A lysine projects from a loop on this target, a DNA topoisomerase IV sequence from Flavobacterium, and the light chain of an antibody Fv gathers around it. Structures and changes in binding all come from a prediction model, with nothing measured at the bench.

The target sequence: MKNISSFILMLLFISCAKSQSIDCKKVHIGNFELNSKVSGKTKIVRTEKYQFETNEFMNVKSRYDIVWIDDCHYELRNRKLLSGTDKYNGEPTDIFKIEIVKIEGSKIFVKTSANFAKEVYDGEIDIVK

The starting Fv: VH: EVQLQQSGAELVRPGSSVKISCKGSGYDFTSNLMNWVKQRPGQGLEWIGQIVPSSGITNYNGKFKGKATLTADKSSSTAYMQLSSLTSEDSAVYFCASLRDGPFTYEDFWGQGTSVTVSS VL: DIVLTQSPASLTVSLGQRATISCRASESVYDQGIDYLHWYQQKPGQPPKLLIYRASRLASGIPARFSGSGSRTDFTLTINPVEADDVATYYCQQNFFRRWTFGGGTKLEIK

Predicted starting complex, target first:
Amino acid sequence: MKNISSFILMLLFISCAKSQSIDCKKVHIGNFELNSKVSGKTKIVRTEKYQFETNEFMNVKSRYDIVWIDDCHYELRNRKLLSGTDKYNGEPTDIFKIEIVKIEGSKIFVKTSANFAKEVYDGEIDIVK
Amino acid sequence: EVQLQQSGAELVRPGSSVKISCKGSGYDFTSNLMNWVKQRPGQGLEWIGQIVPSSGITNYNGKFKGKATLTADKSSSTAYMQLSSLTSEDSAVYFCASLRDGPFTYEDFWGQGTSVTVSS
Amino acid sequence: DIVLTQSPASLTVSLGQRATISCRASESVYDQGIDYLHWYQQKPGQPPKLLIYRASRLASGIPARFSGSGSRTDFTLTINPVEADDVATYYCQQNFFRRWTFGGGTKLEIK
Repeated sequence: MKNISSFILMLLFISCAKSQSIDCKKVHIGNFELNSKVSGKTKIVRTEKYQFETNEFMNVKSRYDIVWIDDCHYELRNRKLLSGTDKYNGEPTDIFKIEIVKIEGSKIFVKTSANFAKEVYDGEIDIVK
Repeated sequence: EVQLQQSGAELVRPGSSVKISCKGSGYDFTSNLMNWVKQRPGQGLEWIGQIVPSSGITNYNGKFKGKATLTADKSSSTAYMQLSSLTSEDSAVYFCASLRDGPFTYEDFWGQGTSVTVSS
Repeated sequence: DIVLTQSPASLTVSLGQRATISCRASESVYDQGIDYLHWYQQKPGQPPKLLIYRASRLASGIPARFSGSGSRTDFTLTINPVEADDVATYYCQQNFFRRWTFGGGTKLEIK
């Protein structure tokens, strides 16, 4: 159950695409969806201090503390299980680190890492209303 | 230690049904997807279907729709597969396999298999 | 359903040599940095044992002489060097969209 933790330094790369900056603040709060090929849809409600997650496929509800490091980088910390039986999932010290690399239409493109793993994964988060 | 303990070997007659159990221990039964796999003697592996123990949602290989029925009992951490209308083609070893496939985790556990022999 | 085609069906090598097994998927199993293609070893009378997950990640307790490579539709399992304990059947497997398929298997034998 415990993963071997590894610290991965993430670097923000500023695109030279005609000085266009990403307006990441527009997604600091709102409703989103994450679709996993293996665990189904996660509905996300993001507030100033929390990210609430509901996955009906896995029958799990949880809450993370959300901490914005800067406009386009946030961390999810201190997962709390609100419903379901996911009691072997993770450690209290786990931190997920998310970099917003692009927002196009209703889709947020991210890079995701964790303080307990070496890997960096690409992800897509849908903005919903 | 994680363990998937399957029920014992079955010798059954054509046209009957059999129900195989798979009891999980040492992990959170509801955090994984439970899969079932068929292997005929001397042959390859064939996926039957999957159940989400936490929600009861099932997903079947079309070849096994009407043949296999997957259920799970969260309170006993036990998954079940019922095979109906048995023929000699159903004689095989059947494995349960529990998988947790998340962004930063990948863990599988397999039962030792249950032999089903269909004979007249 | 995604069809996995393994080659060769059987393979005979000498101890200490390299064994290479190919798996081709009928459509890509790649999404968002993950290839949903995995490799299993099976010995008679035993359940399958995970060797490599997500194309190239070594499973816990598996020796580094096993490695995986490839992406999207074309994948390779490499055993180098081959040891006597490696006599088994090897399967690729995918779980894209929660539906599993297996390759036909490759039987490895030692000369």

Numbering runs sequentially along each chain. Antibody residues are marked VH or VL, and unmarked residues belong to the target. The lysine is Lys37, met by CDR-L1 and CDR-L3. CDR-H1 and CDR-H2 cover Phe57 and Met58, CDR-H1 also reaches the loop around Asp86, and CDR-H3 lies against Phe96, Phe116 and Tyr121. Each trial is compared with the reference, the best design so far.

The first trial, VH Ser54Ala/VL Phe96Thr, is less likely to bind, by the model. In CDR-H2, alanine loses the serine's hydrogen bond to the Met58 backbone but keeps the main-chain bond to Asn59. In CDR-L3, the smaller, more polar threonine still touches Lys37. Either mutation could be responsible, and neither is kept.

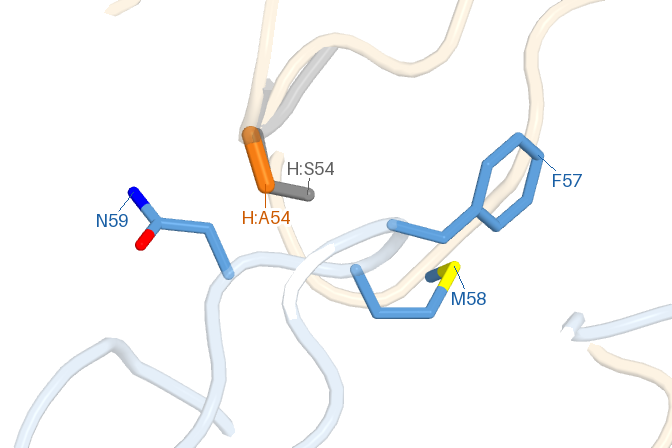
VH Ser54Ala beside Phe57, Met58 and Asn59, with the old side chain gray, the new one orange and target residues blue. The close-ups each come from a single predicted structure, whose polar contacts are dashed; the discussion ignores those that don't recur across predictions.

VH Leu33Asn is predicted to destabilize the complex severely. This CDR-H1 leucine rests against Met58, and with asparagine the model cannot place the antibody reliably. A polar amide is probably a poor partner for that nonpolar surface.

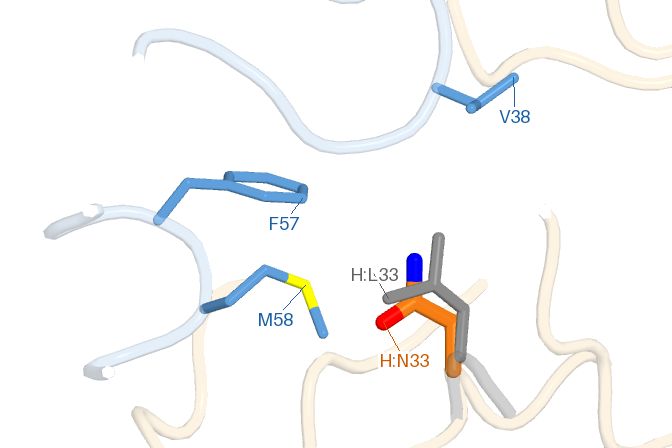
VH Leu33Asn laid onto the earlier design's pose, with Val38, Phe57 and Met58.

VH Leu33Ser/VL Tyr36Trp is also predicted to be very harmful. Again the binding position is uncertain, so the new contacts cannot be read. Serine removes the leucine from Met58, while tryptophan enlarges a CDR-L1 ring that touches Lys37 and Val38. The preceding trial suggests that losing leucine could suffice, leaving tryptophan's own effect unknown.

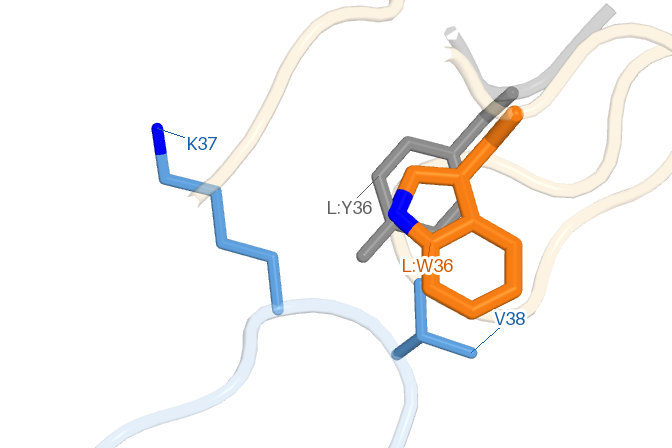
VL Tyr36Trp near Lys37 and Val38.

With VH Asp28Thr/VL Arg98Phe, the model finds binding more likely. In CDR-H1, threonine gives up the aspartate's hydrogen bonds to the Asp86 and Lys87 backbone, but still touches both residues and removes a negative charge near Asp86. In CDR-L3, phenylalanine keeps the arginine's main-chain bond to Lys37 and its contacts with Val38 and Phe57, and also lies against Lys37 and Gly40. Less repulsion and better nonpolar packing are both plausible causes. The pair enters the reference.

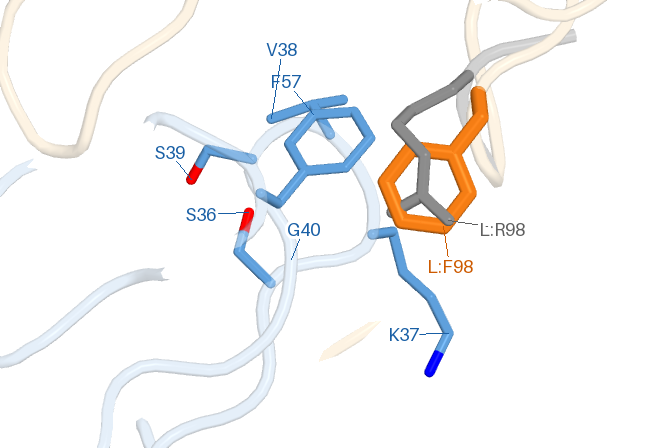
VL Arg98Phe with the target's Ser36 to Gly40 loop and Phe57.

VL Phe96Ile is predicted to be helpful and is carried forward. Isoleucine touches Lys37 just as phenylalanine does, while VL Tyr36 loses contact with Lys37 and VL Arg57 with Tyr121. These contacts do not explain the gain, though the aromatic ring is evidently dispensable.

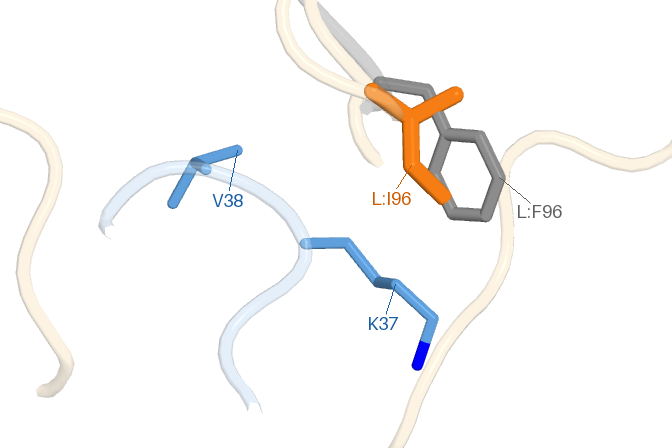
VL Phe96Ile next to Lys37 and Val38.

VL Phe98Glu makes binding far less likely, by the model. The ring's contacts with the Lys37 loop and Phe57 disappear, and glutamate forms a salt bridge with Lys87 in a shifted pose. VH Ser54 also loses its hydrogen bonds to Met58 and Asn59. The new ion pair apparently cannot repay the loss of nonpolar packing.

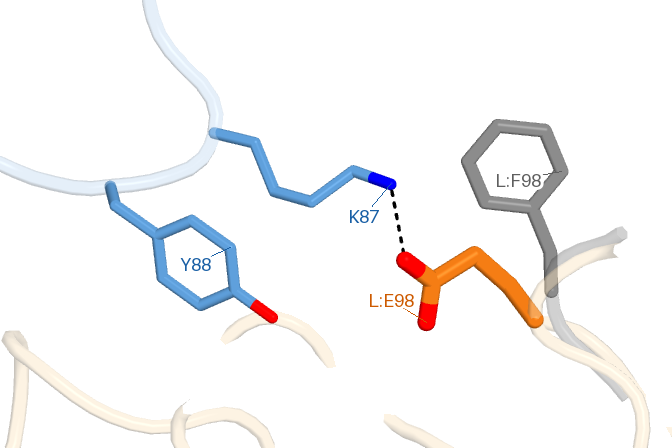
VL Phe98Glu with Lys87 and Tyr88, the old binder laid onto the new pose.

On its own, VH Ser54Ala is predicted to be harmless, with no real gain, so serine stays. Alanine trades the hydrogen bond to Met58 for simple contact and retains the main-chain bond to Asn59. This points to VL Phe96Thr as the likelier culprit in the first trial, although the background has since changed.

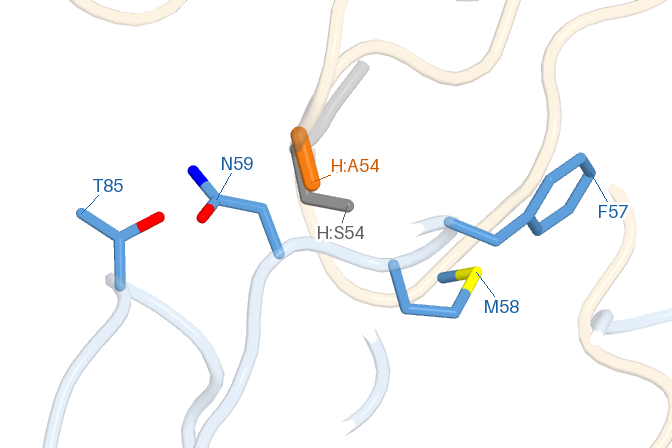
VH Ser54Ala with Phe57, Met58, Asn59 and Thr85.

The model expects VH Thr28Asp/VL Phe98Lys to destabilize the complex greatly. Aspartate keeps the threonine's contacts with Lys87 and Tyr88 and adds Thr85. Lysine still reaches Val38 and Phe57, but loses Gly40 and both the packing and the main-chain bond with Lys37. A flexible, charged side chain may fit poorly beside the target's own lysine, though the aspartate could share the blame.

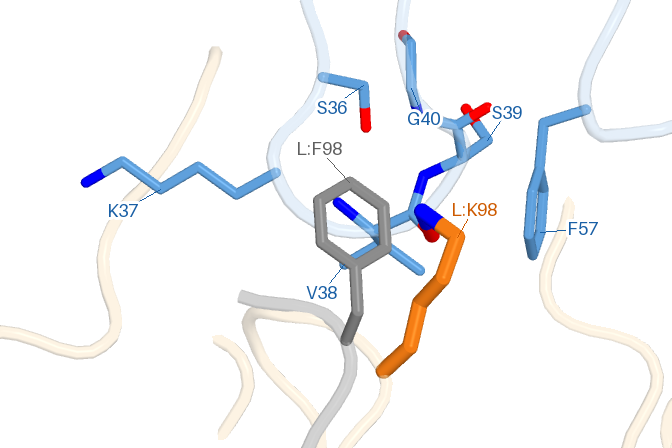
VL Phe98Lys with Ser36 to Gly40 and Phe57.

VH Thr28Asp/VL Phe98Arg, which restores both starting residues, is predicted to be harmful. Aspartate leaves Lys87 and Tyr88 and only grazes Asp86. Arginine touches Val38 and Phe57 and bonds to the Val38 backbone, but lacks the ring's contacts with Lys37 and Gly40. CDR-H2 loses backbone hydrogen bonds too. Since this trial and the previous one share the aspartate, arginine appears better tolerated than lysine.

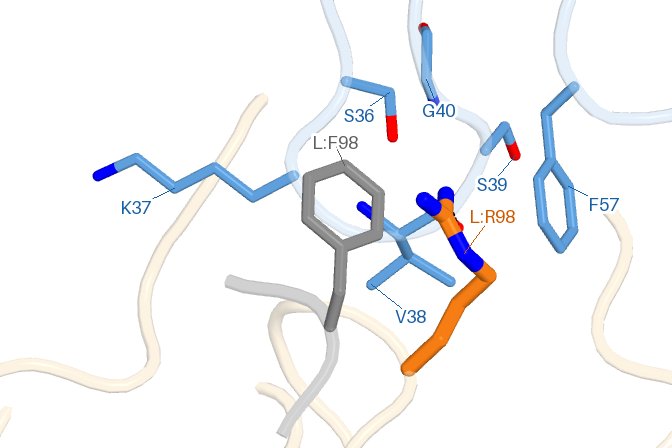
VL Phe98Arg with Ser36 to Gly40 and Phe57.

For VL Tyr30Arg, the prediction is a less stable complex. This CDR-L1 tyrosine only brushes Asp122, and arginine makes no lasting contact with the target, despite the opposite charge nearby. The contacts offer little explanation; perhaps tyrosine helps shape its own loop.

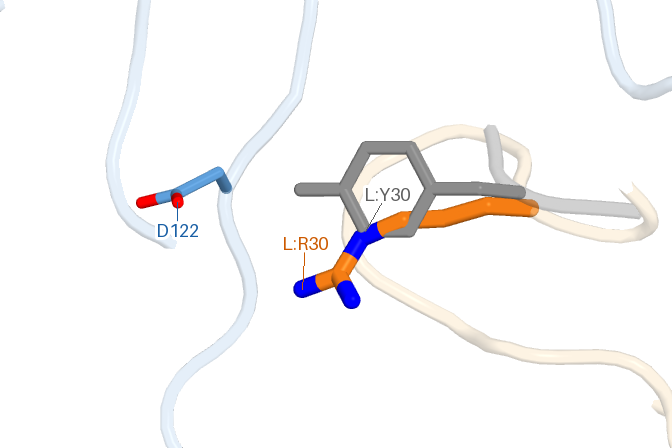
VL Tyr30Arg near Asp122.

VH Phe104Leu leaves the antibody less likely to bind, by the model. The CDR-H3 phenylalanine sits among the target's Phe96, Thr112, Ser113, Ala114, Phe116, Ala117 and Tyr121. Leucine keeps much of this but misses Thr112 and Ala117. Hydrophobicity alone seems insufficient, as a broad, flat ring fills this aromatic pocket more fully.

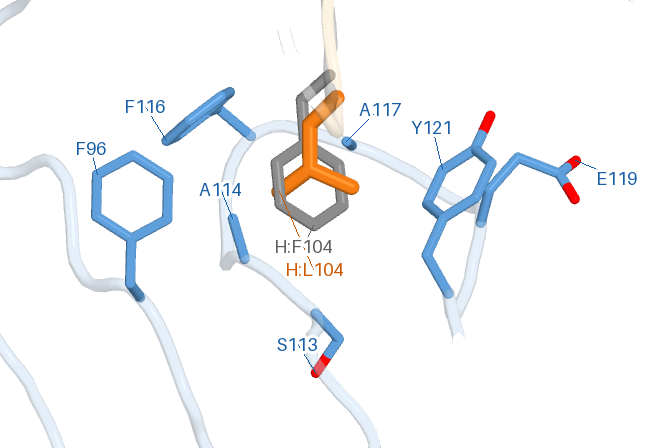
VH Phe104Leu among target residues including Phe96, Phe116, Ala117 and Tyr121.

VL Tyr36His is predicted to stabilize the complex and joins the reference. Both rings touch Val38, so the visible differences lie elsewhere. VL Gly33 gains a main-chain hydrogen bond with Asp122, VH Phe104 reaches Glu119, and VL Asp31 exchanges its salt bridge with Lys37 for a bond to that residue's backbone. The smaller ring may let CDR-L1 settle more closely onto the target.

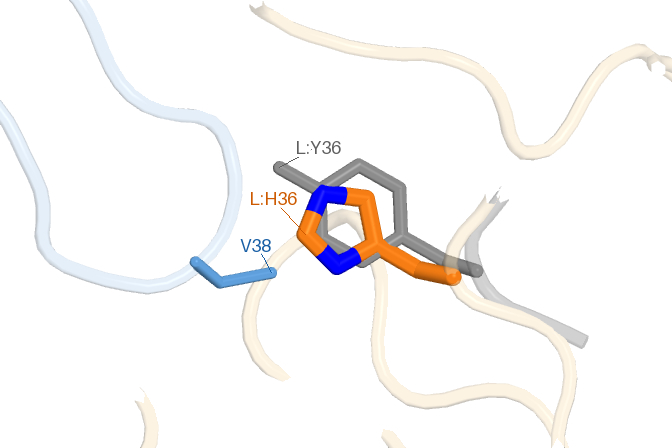
VL Tyr36His beside Val38.

The model rates VL Gln32His/VL Phe97Asp as harmful. In CDR-L1, glutamine bonds to the backbones of Asn35 and Glu124; histidine keeps the Glu124 bond and touches Gly123, but loses Asn35. In CDR-L3, aspartate preserves the main-chain bond to Lys37 but loses the ring's packing there, and forms no salt bridge in return. Either loss could account for the result.

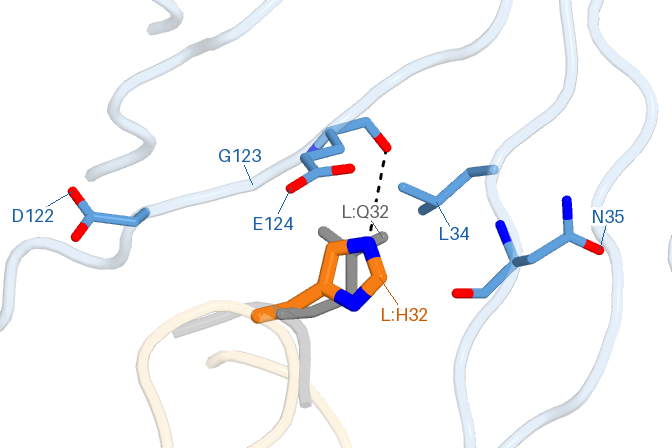
VL Gln32His with Leu34, Asn35 and Asp122 to Glu124.

VH Ser31Gly leaves predicted binding essentially unchanged and is not adopted. This CDR-H1 serine only skims Met58, Asp86 and Lys87, and glycine remains in faint contact with Met58 and Asp86. The side chain seems to contribute little.

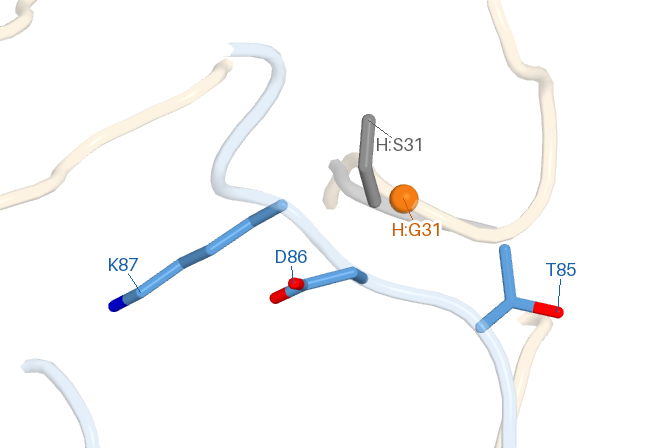
VH Ser31Gly near Thr85, Asp86 and Lys87.

VL Gly33Glu is predicted to destabilize the complex sharply. The main-chain hydrogen bond from CDR-L1 to Asp122 is lost, and the new carboxylate lies against that acidic residue. VH Phe104 also loses Glu119. Charge repulsion is a likely cause, and any side chain might hinder the close approach that glycine allows.

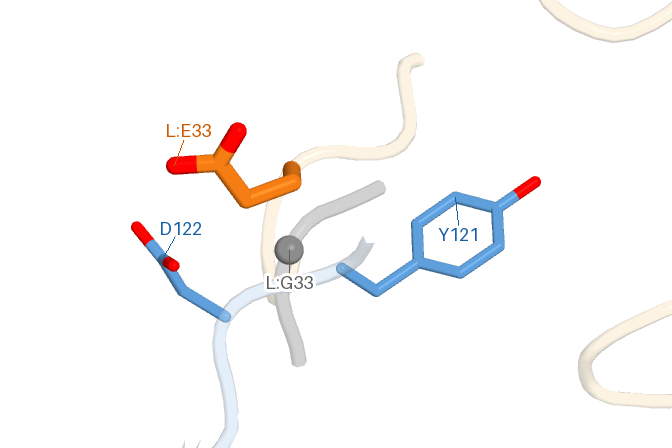
VL Gly33Glu with Tyr121 and Asp122.

The best design overall carries VH Asp28Thr and VL Tyr36His/Phe96Ile/Arg98Phe. By the model, it is far more likely to bind than the starting Fv, and its interface is predicted with confidence.

Its sequence: VH: EVQLQQSGAELVRPGSSVKISCKGSGYTFTSNLMNWVKQRPGQGLEWIGQIVPSSGITNYNGKFKGKATLTADKSSSTAYMQLSSLTSEDSAVYFCASLRDGPFTYEDFWGQGTSVTVSS VL: DIVLTQSPASLTVSLGQRATISCRASESVYDQGIDHLHWYQQKPGQPPKLLIYRASRLASGIPARFSGSGSRTDFTLTINPVEADDVATYYCQQNIFFRWTFGGGTKLEIK

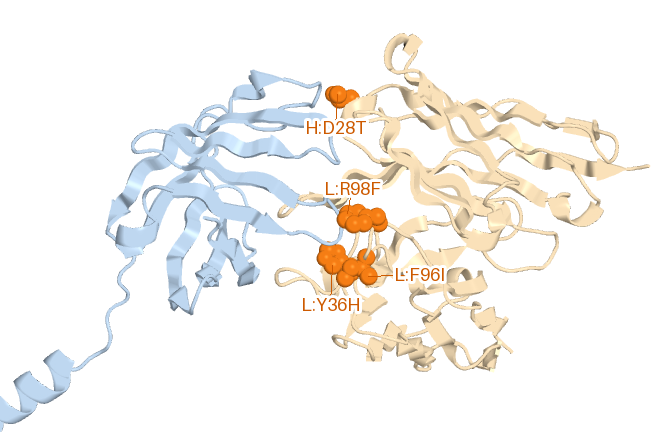
The final complex, with the target pale blue, the antibody pale orange and side chains that differ from the start as orange spheres.

Against this target, the predictions favor nonpolar packing supported by backbone hydrogen bonds. They favor phenylalanine at VH 104 in the aromatic pocket, leucine at VH 33 against Phe57 and Met58, and phenylalanine at VL 98 between the Lys37 loop and Phe57. Around Lys37 and Val38, they prefer isoleucine at VL 96 and histidine at VL 36 to the larger starting rings. Glycine at VL 33 suits the approach to Asp122, and tyrosine at VL 30 is worth keeping. Support for VH Thr28, VL Gln32 and VL Phe97 comes only from paired mutations, while VH 31 and VH 54 each tolerate a smaller residue.

The predictions disfavor polar replacements at VH 33, a smaller side chain at VH 104, charge of either sign at VL 98, and an acidic side chain facing Asp122. Even beside Lys37, they suggest that covering the lysine's hydrocarbon stem and bonding to its backbone matter more than pairing with its charge.